Changing an antibody Fv against a bacterial response regulatory domain

The target is a bacterial response regulatory domain-containing protein: METIGKVLLVEAKKCDREVLPKLLKCLGFQTIVAENTEEALSLLKSNEGNKIDAILLSVEILNTNALDLIEWLRKRHKDDEIIISSCEPLDELLCNTLGVAFVQKPITNFKTIDIALSNAILNRKARSQK

The starting antibody Fv, numbered sequentially along each chain: VH: EVQLVQSGAEVKKPGSSVKVSCKASGYTFTDYPINWVRQAPGQGLEWMGEIFPLVDMTFYAQKFQGRVTITADKSTSTAYMELSSLRSEDTAVYYCARLVKLSYQIYSWDYWGQGTTVTVSS VL: DIQMTQSPSSLSASVGDRVTITCRISENIGYNLAWYQQKPGKAPKLLIYAADNLEDGVPSRFSGSGSGTDFTLTISSLQPEDFATYYCQHPSLNTPTFGQGTKLEIK

Predicted structure:
Amino acid sequence: METIGKVLLVEAKKCDREVLPKLLKCLGFQTIVAENTEEALSLLKSNEGNKIDAILLSVEILNTNALDLIEWLRKRHKDDEIIISSCEPLDELLCNTLGVAFVQKPITNFKTIDIALSNAILNRKARSQK
Amino acid sequence: EVQLVQSGAEVKKPGSSVKVSCKASGYTFTDYPINWVRQAPGQGLEWMGEIFPLVDMTFYAQKFQGRVTITADKSTSTAYMELSSLRSEDTAVYYCARLVKLSYQIYSWDYWGQGTTVTVSS
Amino acid sequence: DIQMTQSPSSLSASVGDRVTITCRISENIGYNLAWYQQKPGKAPKLLIYAADNLEDGVPSRFSGSGSGTDFTLTISSLQPEDFATYYCQHPSLNTPTFGQGTKLEIK
């Protein structure tokens, strides 16, 4: 299957860093993995950042570092290129208020995450054409 | 050449189980999901389930939950569908099909197995 | 769950006729709709993907159109080999859905 986009996966848990890239590959996405938001920001600021089509931030609960990444993207009008995936139901409400895409963990519905990532990539492509 | 070759026809008694195989060749088996459907005589297509071999994850139609088990053997590039507690209504042709992603949220089932006839009769 | 309804359920036509089969879906599925041809004793064969894209090797007399909830398969000039059953499908992950089929017979 040919890849249809490159996703920056931000995931602190080792087991999920091993499984989630395979899941995303099943959905046609190539992944670059970061263990935390500091590493993710470093990648986004590098030349490799130009090749990233969408960001999947996988956390147990939103924290200050995650909110800082969202704000960094928002200042660049790129907050429609990130998906937050969290176990905490209240994080969905916060993401809705912020206008940021959210996918509830555990990811047991491939359709939901595929739609979210596809929309994030299409948002980026639409911006690039302007 | 991509091929999906299914196991031969089976005649089963009510209450027993059947396990149909689907051997893939001509492509990297773990790169594509496999779907299972069935078609009763004179009827339409009915989806049973889907397996993603790379991550060994399966999804089942609600109607078949609890009776169907879909598995994959990566070493032989073969998917399996097992249906238990067979009834006469399970008499059908069973197909496997490969799912391909063509674009964002756009899919097709581009290659199908030849079908396996399962007859359930006493 | 998504409901998909094909019209008509069966159709009689002559070689050379223009045939139209419709598929209506209970919710907006964008362009994620496929059409298949199935001959007796054979597996379905992919004709059209993404509503209006012709699969390689499929004759140009086949075409698809529509988006959202209403889709159409058209055969512009029927040939003898086109008498078959046709299915529309929403090939979504984890919940693919088929129409009930349209049987196209020789008049």
């Amino acid at each position: 299957m040919e890849t249809i986009g490159k996703v920056l996966l931000v995931e602190a848990k080792k087991c999920d860093r091993e499984v989630l890239p395979k899941l995303l590959k099943c959905l046609g996405f190539q992944t670059i993995v970061a263990e935390n938001t500091e590493e993710a920001l470093s990648l986004l600021k590098s030349n490799e950042g130009n090749k990233i089509d969408a960001i999947l931030l996988s956390v147990e609960i939103l924290n200050t570092n995650a909110l800082d990444l969202i704000e960094w993207l928002r200042k660049r009008h790129k907050d429609d290129e990130i998906i937050i995936s969290s176990c905490e139901p209240l994080d969905e409400l916060l993401c809705n208020t912020l206008g940021v895409a959210f996918v509830q963990k555990p990811i047991t519905n491939f359709k939901t995450i595929d739609i979210a990532l596809s929309n994030a990539i299409l948002n980026r492509k639409a911006r690039s054409q302007k | 050449e991509v091929q999906l070759v299914q196991s031969g026809a089976e005649v089963k008694k009510p209450g027993s189980s059947v396990k149909v195989s689907c051997k893939a060749s001509g492509y990297t088996f773990t790169d594509y999901p496999i779907n299972w459907v069935r078609q009763a005589p004179g009827q339409g297509l009915e989806w049973m389930g889907e397996i993603f071999p790379l991550v060994d994850m399966t999804f089942y139609a609600q109607k078949f939950q609890g009776r169907v088990t879909i598995t994959a053997d990566k070493s032989t590039s073969t998917a399996y569908m097992e249906l238990s507690s067979l009834r006469s209504e399970d008499t059908a042709v069973y197909y496997c099909a490969r799912l391909v992603k063509l674009s964002y949220q756009i899919y097709s089932w581009d290659y199908w197995g030849q079908g396996t006839t399962v007859t359930v009769s006493s | 769950d998504i409901q998909m309804t094909q019209s008509p359920s069966s159709l009689s036509a002559s070689v050379g006729d223009r045939v139209t089969i419709t598929c209506r879906i209970s919710e907006n599925i964008g362009y994620n709709l496929a059409w298949y041809q199935q001959k007796p004793g054979k597996a379905p064969k992919l004709l059209i993907y993404a509503a209006d894209n012709l699969e390689d090797g499929v004759p140009s007399r086949f075409s698809g159109s529509g988006s959202g909830t209403d889709f159409t398969l058209t055969i512009s000039s029927l040939q003898p080999e086109d008498f078959a059953t046709y299915y529309c499908q929403h090939p979504s992950l984890n919940t693919p859905t088929f129409g009930q089929g349209t049987k196209l017979e020789i008049k």

All structures and binding outcomes here come from computation, and none has been measured.

Q: What happens when the starting design takes heavy F59T in CDR-H2 and heavy S103Y in CDR-H3?

A: The pair is predicted to improve binding. Heavy F59 lies against target F110, whereas the smaller threonine meets target N109. Heavy S103 grazes target I4, and the tyrosine finds no lasting partner. The whole antibody also shifts, bringing heavy P33 and E50 against target F110 and heavy D31 against target C26, while a few other contacts lapse. This new seating may explain the gain, though neither change can be credited alone. The mutant becomes the template, the design on which further changes are made.

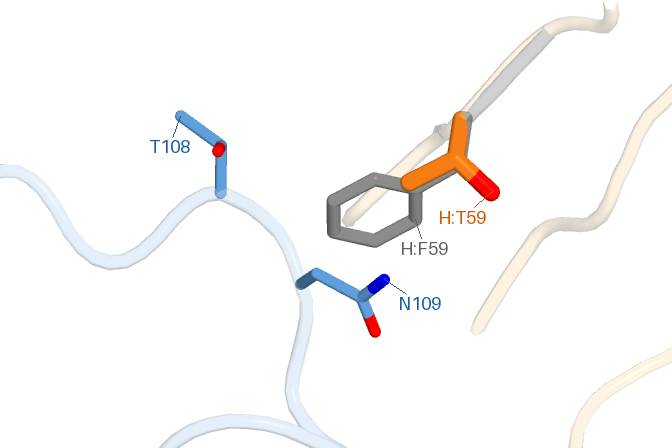
Heavy F59T near target T108 and N109, with the old binder overlaid on the new pose, the old side chain gray, the new one orange and target residues blue. These views use one predicted model apiece and draw its polar contacts as dashes; the discussion ignores those that don't recur across predictions.

Q: What does heavy L102R do in CDR-H3?

A: Computed binding goes up. Neither the leucine nor the arginine keeps a steady hold on the target, so the contacts do not explain why trading a hydrophobic side chain for a charged one helps. Heavy R102 joins the template.

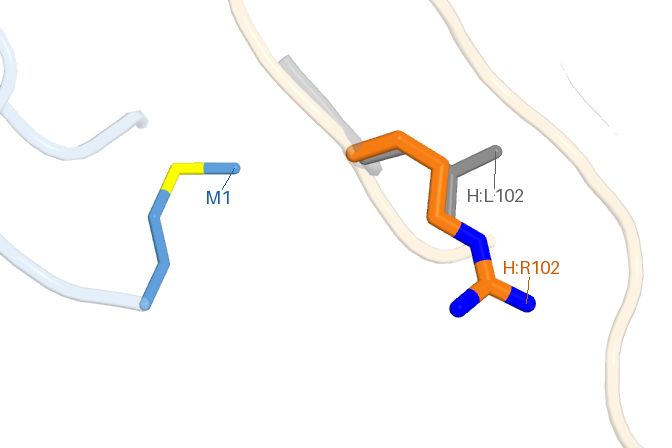
Heavy L102R, shown with target M1.

Q: How does heavy F52H, in CDR-H2, compare with the template?

A: It is predicted to impair binding. The phenylalanine rests against target L23 and F110. Histidine reaches both, and target C26 as well, while heavy Y107 loses touch with target F110. A smaller, more polar ring probably suits this hydrophobic patch less well, even though it has more neighbors. The template keeps heavy F52.

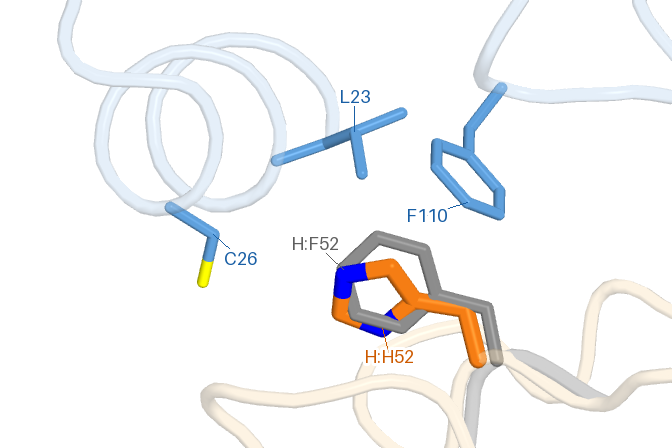
Heavy F52H beside target L23, C26 and F110.

Q: What comes of light N32D in CDR-L1 together with light N94D in CDR-L3?

A: Computed binding goes down. Light position 32 has no stable contact in either form. Light D94 forms a hydrogen bond to target N109 that the asparagine lacks, but the loop's other contacts rearrange. Backbone bonds to target K111 move from light S92 to light P91 and L93, and light L93 gives up its bond to target N109 and its packing against K111. The new bond may not repay that disturbance, and neither change is kept.

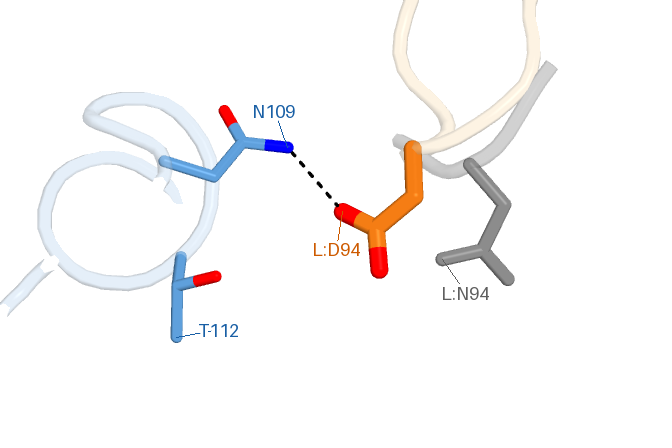
Light N94D with target N109 and T112.

Q: How does a mutant with heavy F52S and, in CDR-L3, light L93F fare?

A: It is predicted to diminish binding sharply. In the template, heavy F52 covers target L23 and F110, while light L93 leans on target K111 and I115 and bonds to N109 through its backbone. The mutant cannot be placed reliably on the target, so its contacts are unknown. Removing an aromatic ring from one site or crowding one into the other could be responsible. The template stands.

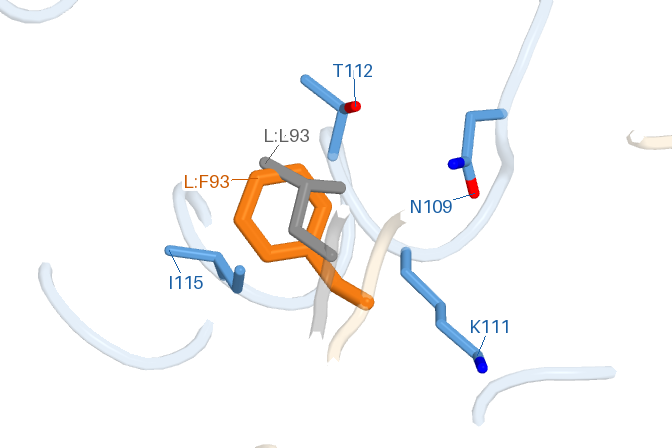
Light L93F with target N109, K111, T112 and I115.

Q: What about heavy Y104Q in CDR-H3, paired with light L93Y?

A: Computed binding drops steeply. Heavy Y104 spreads across target I4, S118, I121 and L122, but glutamine reaches only I4 and S118. Heavy K101 also stops pressing against target D114. Light Y93 keeps the leucine's contacts, so the likelier cause is the lost cover over hydrophobic target I121 and L122, although the pairing leaves that unproven. Both changes are dropped.

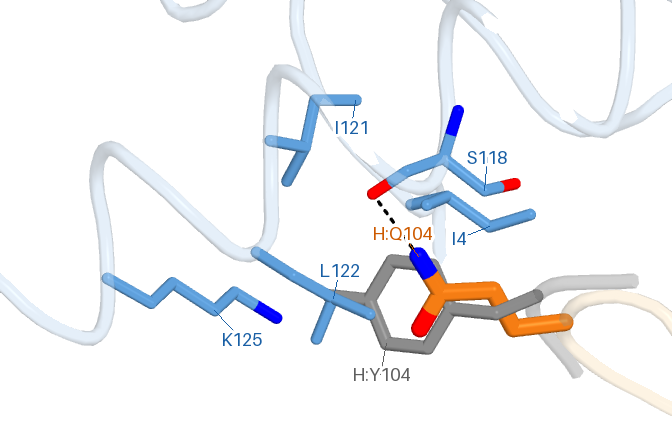
Heavy Y104Q with target I4, S118, I121, L122 and K125.

Q: What is the effect of heavy T59L along with heavy Q105H in CDR-H3?

A: The combination is predicted to be very harmful to binding. Heavy T59 normally touches target N109, and heavy Q105 lies along target I115 while hydrogen bonding to S118 and N119. No trustworthy arrangement of the mutant complex emerges, so the contacts cannot show which change is at fault. Neither enters the template.

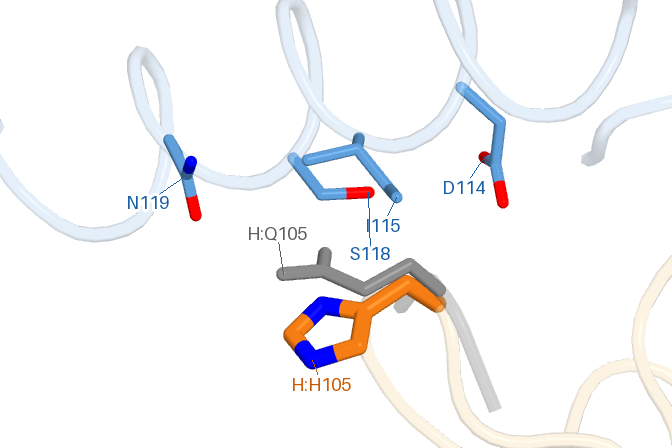
Heavy Q105H with target D114, I115, S118 and N119.

Q: What happens with heavy Q105L and, in CDR-L3, light P91D?

A: Together they are predicted to boost binding. The leucine gives up the glutamine's hydrogen bonds to target S118 and N119 and settles against I115 and S118. Light P91 only brushes target K111, whereas aspartate forms a salt bridge with it. Pairing opposite charges and placing a nonpolar side chain by an isoleucine plausibly outweigh the losses, which include heavy Y107's contact with target F110 and light L93's bond to target N109. Their separate shares are unknown, and both pass into the template.

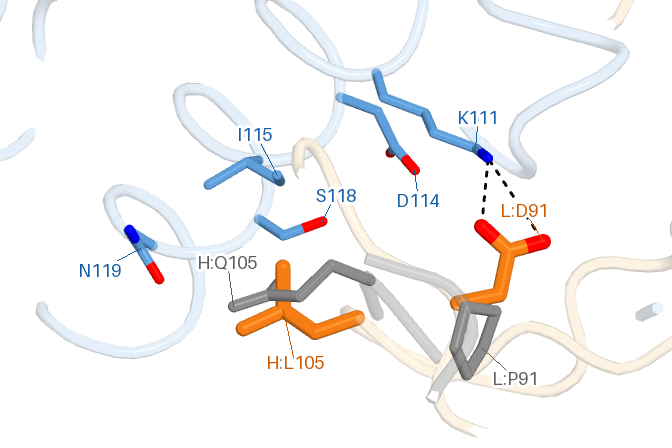
Heavy Q105L and light P91D with target K111, D114, I115, S118 and N119.

Q: How do heavy L105H and light D91Y perform at those same positions?

A: Computed binding falls a long way. Histidine keeps the leucine's contact with target I115 but not with S118. Tyrosine lies against target K111 and hydrogen bonds to it, yet cannot supply the aspartate's charge. Elsewhere, heavy L54 leaves target L23, heavy Y104 switches its hydrogen bond from target I4 to K125, and heavy L99 and Y107 reach target F110. The missing salt bridge and a poorly fitting histidine may both contribute. The template is unchanged.

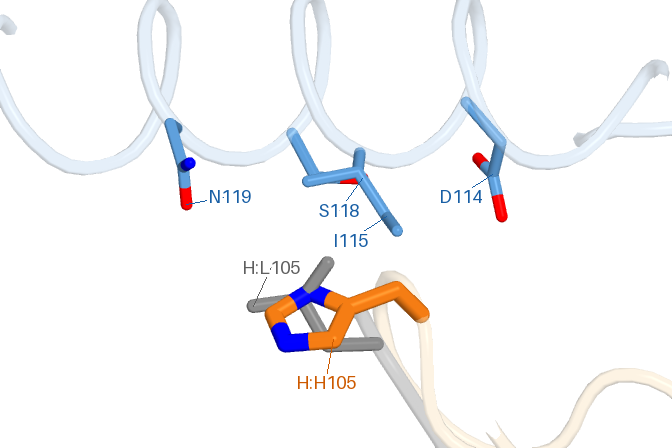
Heavy L105H with target D114, I115, S118 and N119.

Q: What follows from heavy P33W in CDR-H1 and heavy V55I in CDR-H2?

A: This mutant is predicted to impair binding. Heavy P33 touches only target F110, while tryptophan spans target L23, C26, L27 and F110. Heavy position 55 moves from target L23 to V19. Other contacts form nearby, but heavy F52 loses target F110 and heavy L54 loses target L23. The bulky ring may win its place by displacing neighbors that already fit well. The template takes neither change.

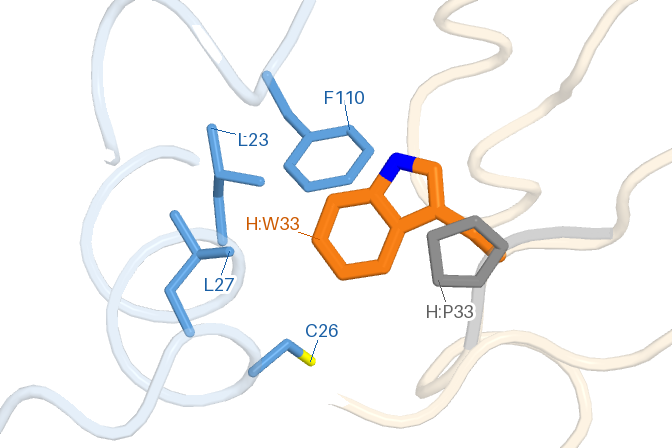
Heavy P33W beside target L23, C26, L27 and F110.

Q: What do heavy R102H and heavy Y107H, both in CDR-H3, do?

A: They are predicted to diminish binding. Heavy position 102 just skims target M1 either way. Heavy H107 preserves the tyrosine's hydrogen bond to target D114 but no longer lies against target K111, while light L93 regains its backbone bond to target N109. The larger tyrosine ring may matter for covering the lysine, though losing the arginine could also count. Both changes are set aside.

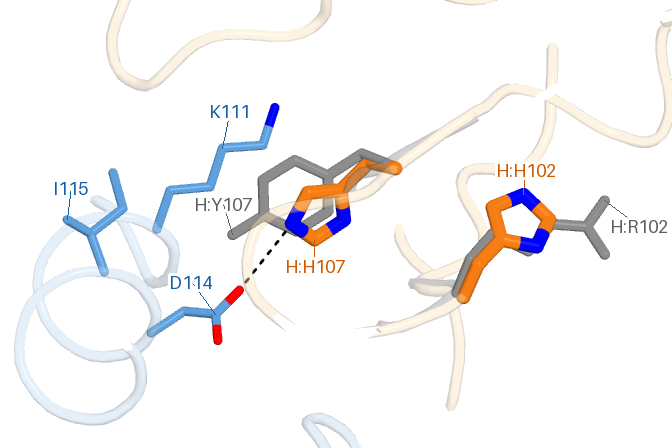
Heavy Y107H and R102H with target K111, D114 and I115.

Q: What if heavy Y103P accompanies light D91Y?

A: Computed binding declines. Heavy position 103 stays marginal, with tyrosine grazing target M1 and proline grazing M1 and I4. Its neighbor heavy Y104, however, loses target S118, I121 and the bond to the I4 backbone, gaining a bond to K125 instead. Proline may be constraining the loop. Light Y91 again replaces the salt bridge to target K111 with a hydrogen bond and packing, so either change could be costly. The template stays as it is.

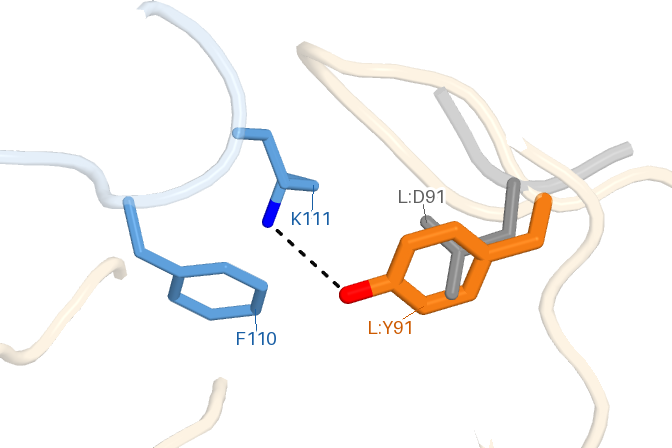
Light D91Y with target F110 and K111.

Q: How does the design respond to heavy L54W in CDR-H2 with heavy Y104G?

A: The pair is predicted to be harmful to binding. Glycine loses everything heavy Y104 provides: the bond to the target I4 backbone and contact with target I4, S118, I121, L122 and K125. Heavy L54 sits against target K22 and L23, whereas tryptophan meets V19 and K22 and bonds to the V19 backbone. Target K22 also gains a hydrogen bond from heavy T30 and a salt bridge from heavy D31. These additions may partly cushion the loss of the tyrosine, but the mutant is not carried forward.

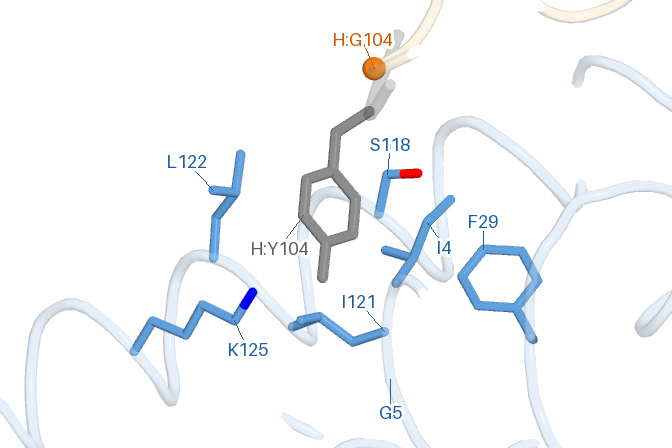
Heavy Y104G with target I4, G5, F29, S118, I121, L122 and K125.

Q: What is the result of heavy K101R in CDR-H3?

A: Computed binding goes down. Like lysine, arginine touches target M1, L27 and D114, bonds to the L27 backbone and forms a salt bridge with D114. It even adds a hydrogen bond to target S118, so the contacts do not account for the result. Its broader charged group may simply fit less comfortably. The template retains lysine.

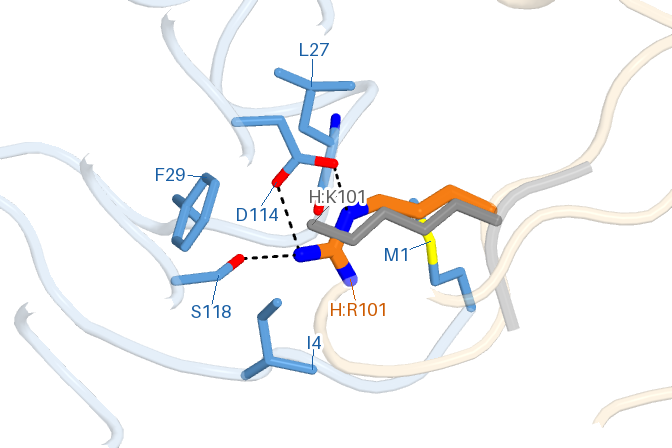
Heavy K101R with target M1, I4, L27, F29, D114 and S118.

Q: What does heavy T59Q do?

A: It is predicted to be harmless, leaving binding about the same. Glutamine keeps the threonine's contact with target N109 and adds a hydrogen bond to the target T108 backbone, while heavy E50 loses contact with target F110. The gain and the loss may cancel, and threonine stays in the template.

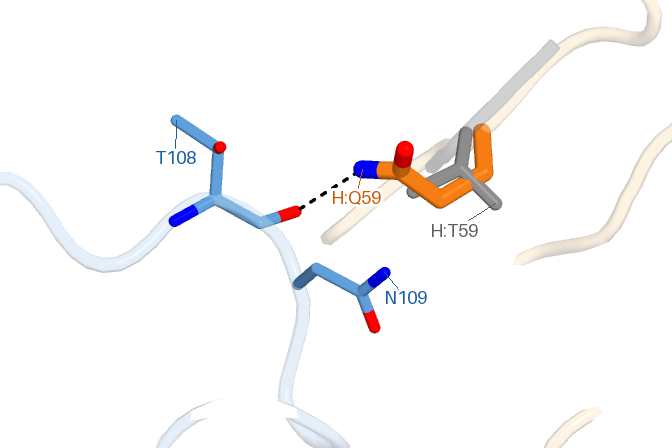
Heavy T59Q near target T108 and N109.

Q: Which design is best overall?

A: It carries heavy F59T, L102R, S103Y and Q105L with light P91D. It is predicted to bind far better than the starting design, and its interface is modelled with confidence.

Its sequence is: VH: EVQLVQSGAEVKKPGSSVKVSCKASGYTFTDYPINWVRQAPGQGLEWMGEIFPLVDMTTYAQKFQGRVTITADKSTSTAYMELSSLRSEDTAVYYCARLVKRYYLIYSWDYWGQGTTVTVSS VL: DIQMTQSPSSLSASVGDRVTITCRISENIGYNLAWYQQKPGKAPKLLIYAADNLEDGVPSRFSGSGSGTDFTLTISSLQPEDFATYYCQHDSLNTPTFGQGTKLEIK

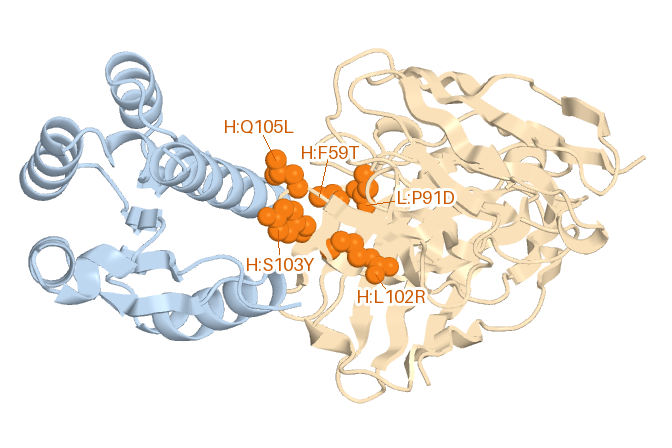
The whole final complex, with the target pale blue, the binder pale orange and side chains that differ from the start as orange spheres.

Q: What does this target want from a binder?

A: The predictions favor nonpolar cover over target L23, C26 and F110, centered on phenylalanine at heavy 52 and supported by heavy P33, L54, V55 and M57. Beside it, heavy 59 accepts polar threonine or glutamine against target N109. They also favor tyrosine at heavy 104, stretching from target I4 to I121 and L122, and leucine at heavy 105 against target I115.

At the charged sites, the preferred partners are aspartate at light 91 and glutamate at heavy 50 for target K111, and lysine at heavy 101 for target D114, with tyrosine at heavy 107 engaging both. Arginine is favored over leucine at heavy 102 without a clear contact to explain it.

The clearest things to avoid are histidine at heavy 52 and arginine at heavy 101, each unfavorable alone. Paired changes also argue, less directly, against shrinking heavy 52, 104 or 107, and against histidine at heavy 105, tryptophan at heavy 33 and tyrosine at light 91. Extra contacts do not reliably raise computed binding, particularly when they come at the expense of existing ones.